The target is a bacterial acylphosphatase.

Target sequence: MADIRAHIVVSGRVQGVGFRYFVRSTAKNLGLKGWVKNKVNGDVEIVAEGIEGMINELIKMLPVGNTMARVTDIHVTKEKCKYEFEDFSITF

Starting nanobody, numbered sequentially along the chain: QVQLQESGGGLVQAGGSLRLSCAASGNSRALRLMGWYRQAPGKEREFVAAIAITGVAAYADSVKGRFTISRDNAKNTVYLQMNSLKPEDTAVYYCASVYARYWGQGTQVTVSS

The predicted pose of the binder on its target:
Amino acid sequence: MADIRAHIVVSGRVQGVGFRYFVRSTAKNLGLKGWVKNKVNGDVEIVAEGIEGMINELIKMLPVGNTMARVTDIHVTKEKCKYEFEDFSITF
Amino acid sequence: QVQLQESGGGLVQAGGSLRLSCAASGNSRALRLMGWYRQAPGKEREFVAAIAITGVAAYADSVKGRFTISRDNAKNTVYLQMNSLKPEDTAVYYCASVYARYWGQGTQVTVSS
Repeated sequence: MADIRAHIVVSGRVQGVGFRYFVRSTAKNLGLKGWVKNKVNGDVEIVAEGIEGMINELIKMLPVGNTMARVTDIHVTKEKCKYEFEDFSITF
Repeated sequence: QVQLQESGGGLVQAGGSLRLSCAASGNSRALRLMGWYRQAPGKEREFVAAIAITGVAAYADSVKGRFTISRDNAKNTVYLQMNSLKPEDTAVYYCASVYARYWGQGTQVTVSS
């Protein structure tokens, strides 16, 4: 199965700049399912499931796809897909 | 409410080429991520390629460099150009709405040595 699950933590100036909306829009267009949320420490946390190549494209877009954000670090853990999600949402 | 119609399968010698087509209809969510899977006799269905509505494509390692997926969003049609075909590419090829996890009826591709 080509589907995987990725847990992604994005650091930098990534809250309060529309970054979660950019992530949701991008993930939906790539056919990914999961969620994005702000962390208390200022990071943004993403869980995404789908085709690995599309998850890789999302990761590629994170540092460059929102001009109001400044991404300084991205940490990714890839796991077996759990097929947990039906859509891609912003969560809290 | 997704409908998928594959075409273009056939018999081809090793090293040859085929172009598969898939005419699709359905709700816009189901068409966001389209692709091709294949199933050889006695094996599980496996991923071949996918293409997002934006044109971004992903491929299985076994077909990278030989197969190209494309789509015409105006016609809701997805294509798979298969070059440098090998006998191990022999399978029934299924067009898929990857997002909806729905497959068409399949088209046979046979690559003879």

Every structure and outcome here reflects how a computer model sees the interface, and none is a laboratory measurement.

What happens when the starting nanobody, our first template, receives R32Y in CDR1? Predicted affinity decreases sharply. The binder's Arg32 lies against the target's Lys28, an awkward pairing of positive charges. Tyrosine removes that pairing, but the nanobody adopts a different pose, with Tyr32 hydrogen bonding to the target's Glu57 and Lys60. The new bonds apparently do not make up for the arrangement they replace.

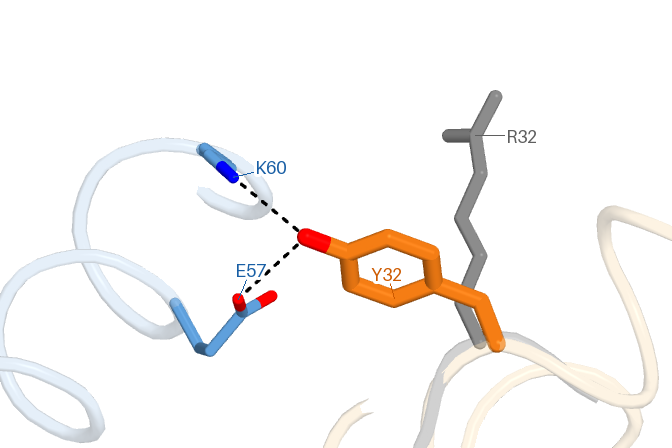
R32Y near the target's Glu57 and Lys60, with the old side chain in gray, the new one in orange and target residues in blue. Each close-up shows one of several predicted models, with close polar atoms joined by dashes; a bond that most other predictions lack is treated as absent in the text.

How does the template respond to I53S in CDR2 together with R101G in CDR3? Predicted affinity decreases. The binder's Ile53 only grazes the target's Asn29, while Arg101 forms a salt bridge with the target's Asp3. Neither replacement keeps a steady contact, and the pose changes. Losing the charge pair is a plausible cause, although the two mutations cannot be separated here.

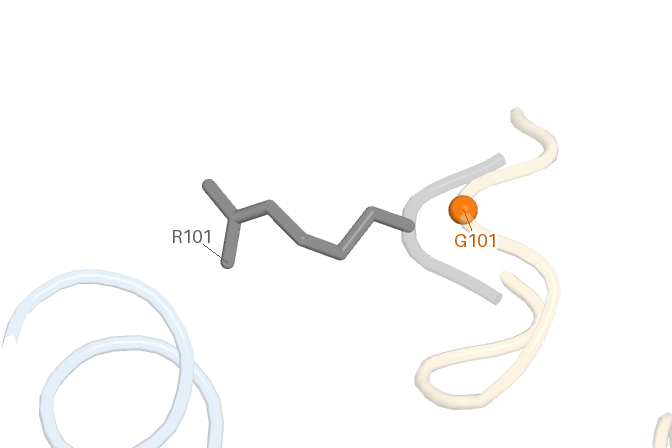
R101G, with no target residue close enough to be drawn.

What about R32I in CDR1 with I53V in CDR2? Predicted affinity is essentially unchanged. The binder's Ile32 rests on the target's Asn29, and Val53 makes no lasting contact. The binder's Ala52 loses the target's Leu30, and the like-charge encounter with the target's Lys28 passes to the binder's Arg29. Neither original side chain seems essential, and the template stays.

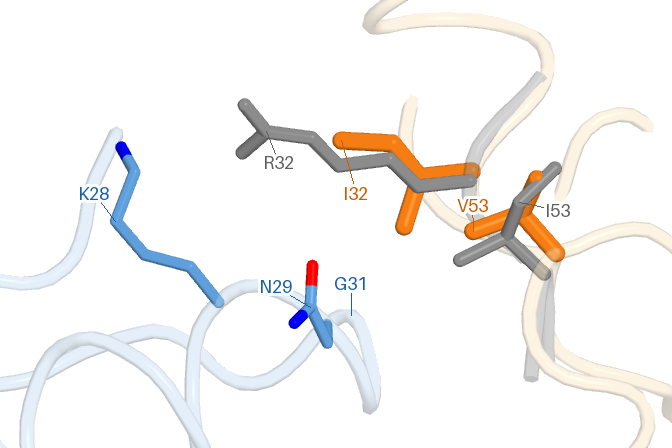
R32I and I53V with the target's Lys28, Asn29 and Gly31.

Suppose two aromatic rings arrive together, through A57F in CDR2 and R101Y in CDR3? Predicted affinity drops steeply. The binder's Phe57 merely brushes the target's Ile51 and Met54, little more than alanine does. Tyr101 cannot form the salt bridge with the target's Asp3 and, in a different pose, hydrogen bonds to Thr26 and lies against Met61. Either mutation could be responsible.

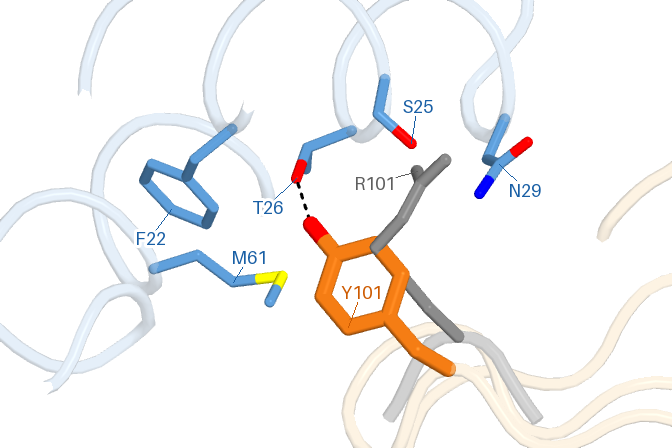
R101Y among the target's Phe22, Ser25, Thr26, Asn29 and Met61.

What does removing a single methyl group do, as in the CDR2 mutation A58G? It causes a large decrease in predicted affinity. The binder's Ala58 sits against Gly53 in a target helix, where the absence of a side chain allows a close approach. With glycine in the binder too, no reliable pose emerges. The methyl group may fill a small gap, or alanine may steady the binder's backbone.

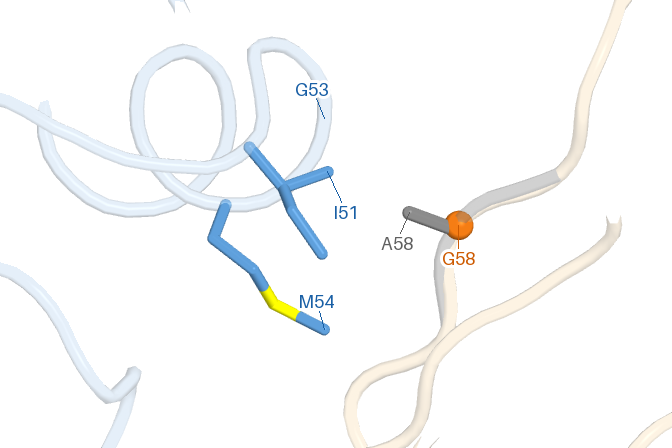
A58G placed on the template's pose, beside the target's Ile51, Gly53 and Met54.

How does R32Y fare alongside V56I in CDR2? Predicted affinity again falls a long way. The template's Val56 nestles against the target's Leu30, Met54 and Glu57, whereas Ile56 only skims Ile51, Gly53 and Met54. The binder's Tyr32 sits loosely by the target's Glu57 and Lys60, and its Val98 loses the target's Ile51. Since R32Y is very costly alone, this says little about V56I.

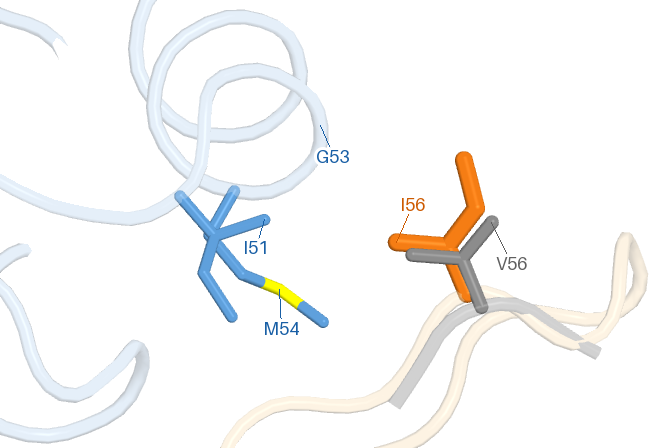
V56I with the target's Ile51, Gly53 and Met54.

And R101Y by itself? Predicted affinity decreases. Once more the salt bridge to the target's Asp3 gives way to a hydrogen bond with Thr26 in another pose. Both replacements of the binder's Arg101 accompany a changed pose, suggesting that its charge helps orient the nanobody. The loss is smaller than with A57F included, so that mutation probably adds a cost of its own.

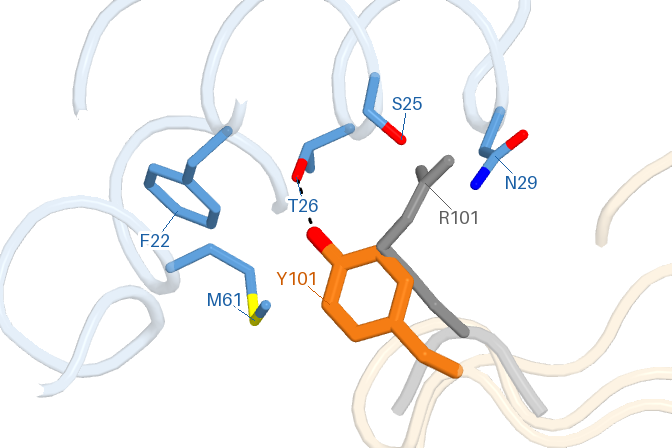
R101Y near the target's Phe22, Ser25, Thr26, Asn29 and Met61.

What follows from L33Y in CDR1? Predicted affinity decreases greatly. The binder's Leu33 fits against the target's Gly31, Ile51 and Met54, a largely nonpolar patch well suited to a branched hydrocarbon. The tyrosine variant has no dependable pose, perhaps because a rigid ring with a hydroxyl group cannot occupy the same space.

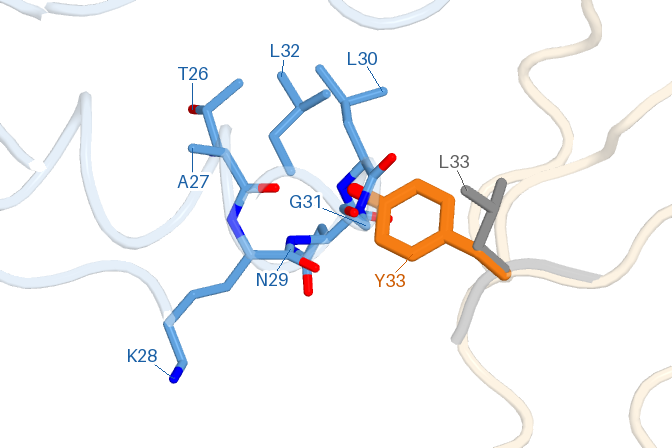
L33Y placed on the template's pose, beside the target's stretch from Thr26 to Leu32.

How about a flexible side chain there, with L33K? The decrease in predicted affinity is large here too, and no convincing pose is found. Lysine can bend, but it would bring a charge to the target's Ile51 and Met54, and burying a charge without a partner is generally expensive.

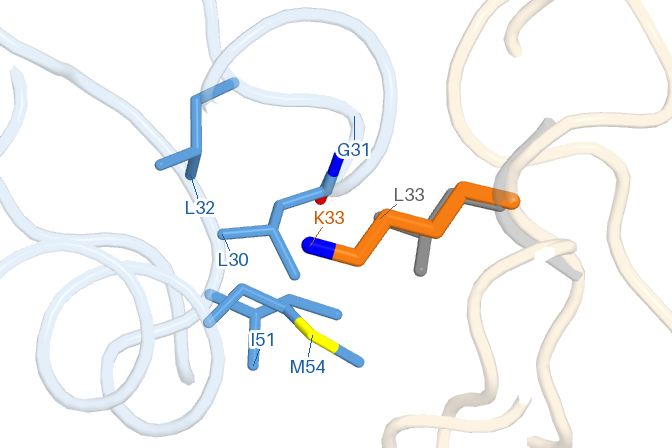
L33K placed on the template's pose, near the target's Leu30, Gly31, Ile51 and Met54.

Where does the smaller ring of L33H leave the design? Predicted affinity is far below the template's, and the binder's placement is again uncertain. Histidine is nearer to leucine in size but is flat and polar, so it probably cannot reproduce the fit against the target's Gly31, Ile51 and Met54.

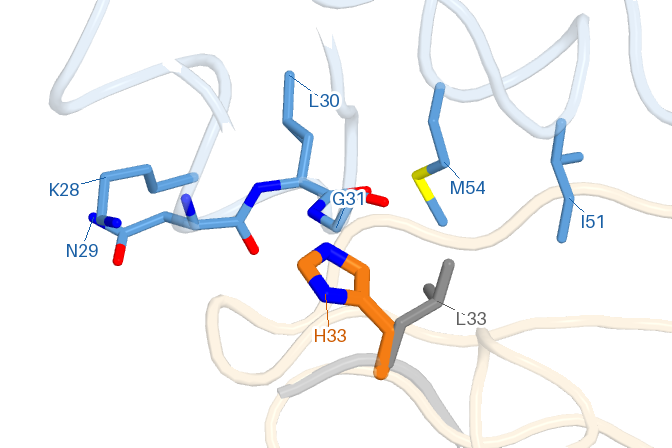
L33H placed on the template's pose, near the target's Asn29, Leu30, Gly31, Ile51 and Met54.

What if L33F is combined with T54W in CDR2? Predicted affinity decreases markedly. The template's Leu33 covers the nonpolar patch and its Thr54 touches the target's Asn29, but with both enlarged, no trustworthy pose remains. Phenylalanine is nonpolar, so shape may matter at position 33 as well as polarity, although the tryptophan could also explain the loss.

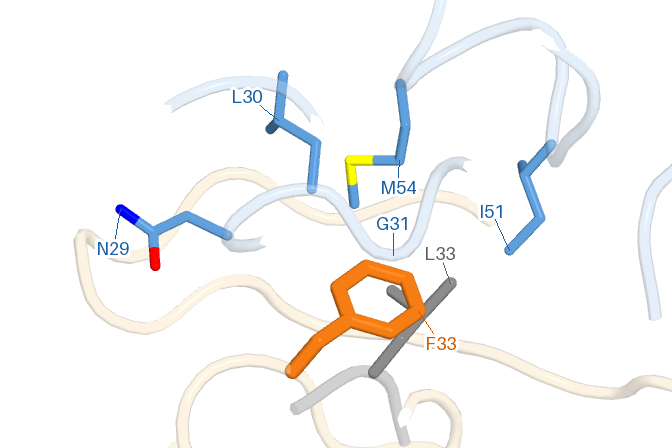
L33F with the target's Asn29, Leu30, Gly31, Ile51 and Met54.

What does I51W do in CDR2? Predicted affinity decreases. The binder's Ile51 has only a glancing contact with the target's Met54, and tryptophan has no consistent contact at all. So small a change at the interface does not explain the result; the bulky ring may disturb the nanobody's own loop.

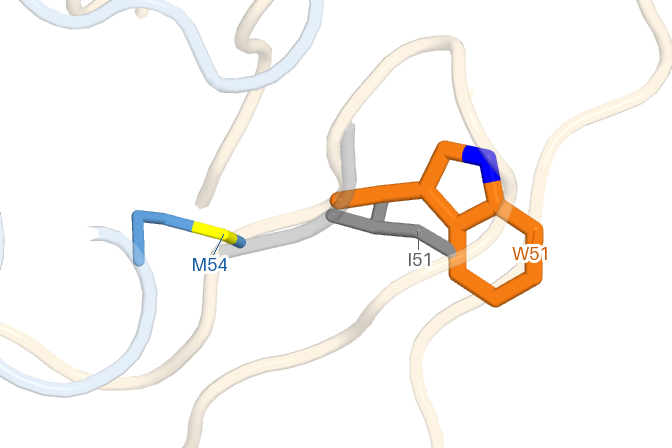
I51W near the target's Met54.

How does the design take Y99I in CDR3? Predicted affinity holds about level. The binder's Tyr99 leans on the target's Gly31 and Lys33, with a backbone hydrogen bond to Lys33 and another hydrogen bond to Asp87. Isoleucine keeps only the Gly31 contact and the backbone bond, which suggests that the ring and its hydroxyl are dispensable. The template is unchanged.

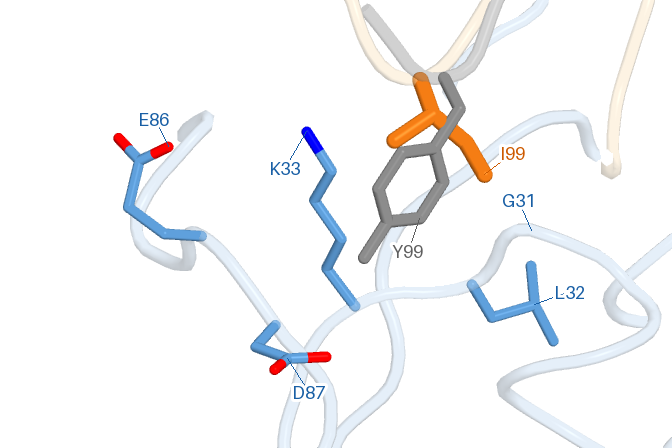
Y99I with the target's Gly31, Lys33, Glu86 and Asp87.

And its isomer, through Y99L? Predicted affinity decreases. The pose shifts, and the binder's Leu99 lies against the target's Met61, with no backbone bond to Lys33. The binder's Arg29 and Arg32 also lose the target's Asp87 and Lys28, respectively. These losses fit the outcome, though the contacts do not show why leucine moves the nanobody when isoleucine does not.

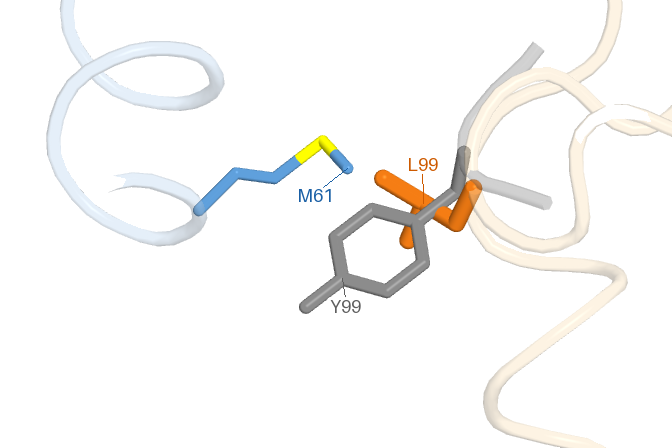
Y99L beside the target's Met61.

What comes of R29G in CDR1? Predicted affinity stays about the same. The binder's Arg29 forms a salt bridge with the target's Asp87, and glycine offers nothing in its place. This bridge seems to contribute little, as is common for charge pairs exposed to water. The template keeps its arginine.

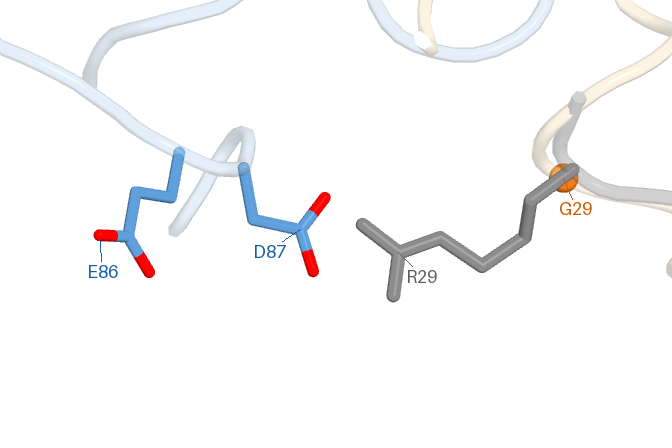
R29G near the target's Glu86 and Asp87.

What does one extra carbon do, through V98I in CDR3? Predicted affinity increases. The binder's residue 98 rests on the target's Ile51 both before and after. With no new partner to explain the gain, a reasonable inference is that isoleucine fills the nonpolar space more fully. This variant becomes the template.

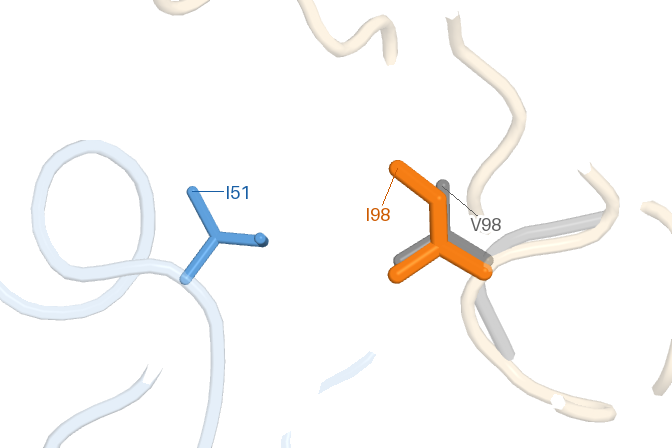
V98I beside the target's Ile51.

How does this template respond to R32K in CDR1 together with Y99S in CDR3? Predicted affinity increases again. The binder's Lys32 hydrogen bonds to the target's Asn29, replacing arginine's like-charge contact with Lys28. Ser99 gives up tyrosine's packing on the target's Gly31 and Lys33 but keeps the backbone bond to Lys33.

Elsewhere, the target's Leu30 gains the binder's Leu33 and loses its Val56, while the binder's Arg101 adds a hydrogen bond to the backbone of the target's Phe85. The smaller side chains may let the loops settle more comfortably, but neither mutation can be credited alone. Both join V98I in the template.

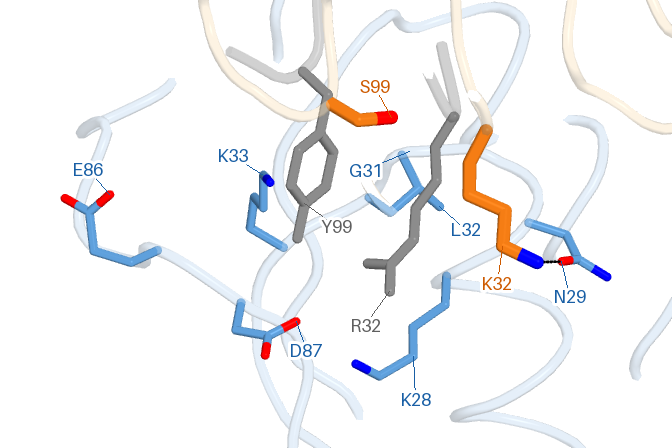
R32K and Y99S with the target's Lys28, Asn29, Gly31, Lys33, Glu86 and Asp87.

What about I51V in CDR2? Predicted affinity shows no real change. The binder's faint contact with the target's Met54 disappears at no apparent cost. Position 51 therefore seems to tolerate a small branched residue better than tryptophan, while adding little to the interface. The template retains isoleucine.

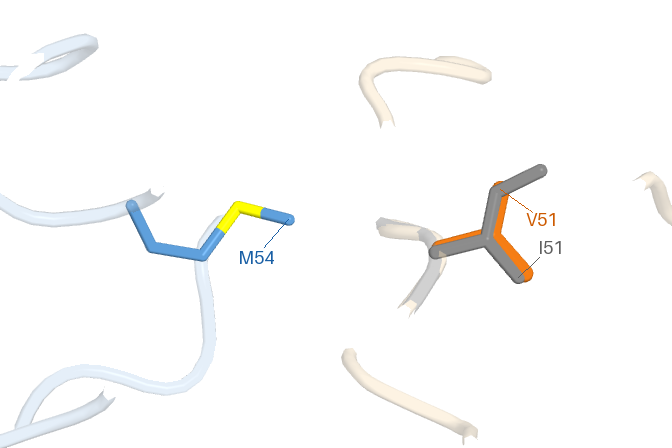
I51V near the target's Met54.

What happens with A58R in CDR2 and S99N in CDR3? Predicted affinity decreases steeply. Where the template's Ala58 lightly touches the target's Ile51, Gly53 and Met54, Arg58 presses on Gly53 and Met54, hydrogen bonds to the Gly53 backbone and forms a salt bridge with Glu57. The binder's Asn99 keeps the backbone bond to the target's Lys33 and adds contact with Gly31.

However, the binder's Phe47 trades the target's Ala2 for Met1, and its Arg101 loses a salt bridge with the target's Glu86. The long arginine may nudge the nanobody out of place, although S99N could share the blame. Added contacts need not mean a better design, and neither mutation is kept.

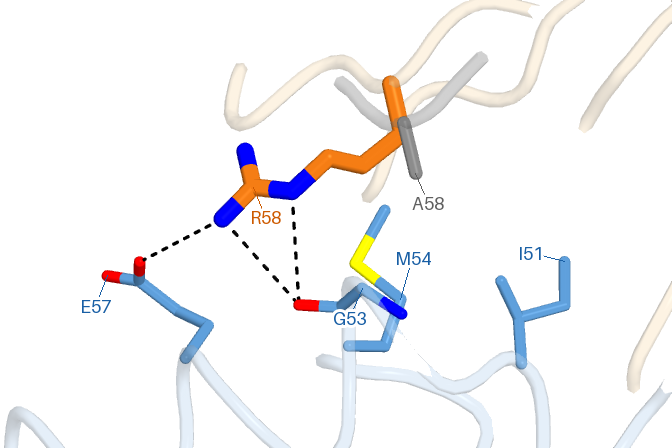
A58R with the target's Ile51, Gly53, Met54 and Glu57.

The best design overall carries R32K, V98I and Y99S. Its modelled interface is confident, and its predicted affinity is far higher than that of the starting nanobody.

Final sequence: QVQLQESGGGLVQAGGSLRLSCAASGNSRALKLMGWYRQAPGKEREFVAAIAITGVAAYADSVKGRFTISRDNAKNTVYLQMNSLKPEDTAVYYCASISARYWGQGTQVTVSS

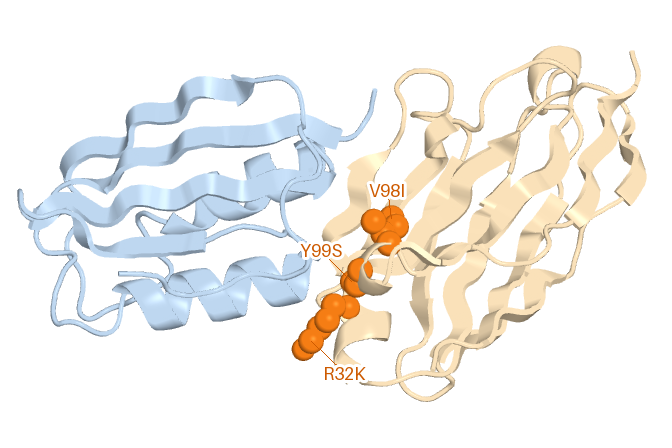
The final complex, with the target in pale blue, the binder in pale orange and the side chains that differ from the start as orange spheres.

What does this target want from a binder? The predictions favor closely fitting nonpolar side chains over its Leu30, Gly31, Ile51 and Met54. The binder supplies Leu33, for which no tested substitute is tolerated, along with Ala52, Val56 and the framework's Phe47. Isoleucine is preferred to valine at binder position 98, although it has no clear target contact in the final model, and alanine suits position 58, near the target's Gly53.

Around this patch, the predictions favor the binder's Arg101, which ends up bonded to the target's Glu86 and the backbone of Phe85. They also favor Lys32 and Ser99 as a pair, one reaching the target's Asn29 and the other keeping a backbone hydrogen bond to its Lys33. The binder's Arg29 and Ile53 appear more negotiable.

They weigh against rings or a charge at binder position 33, tyrosine at 32 or 101, tryptophan at 51, leucine at 99, and glycine or possibly arginine at 58. Above all, they favor modest changes that preserve the pose over new contacts gained by moving the nanobody.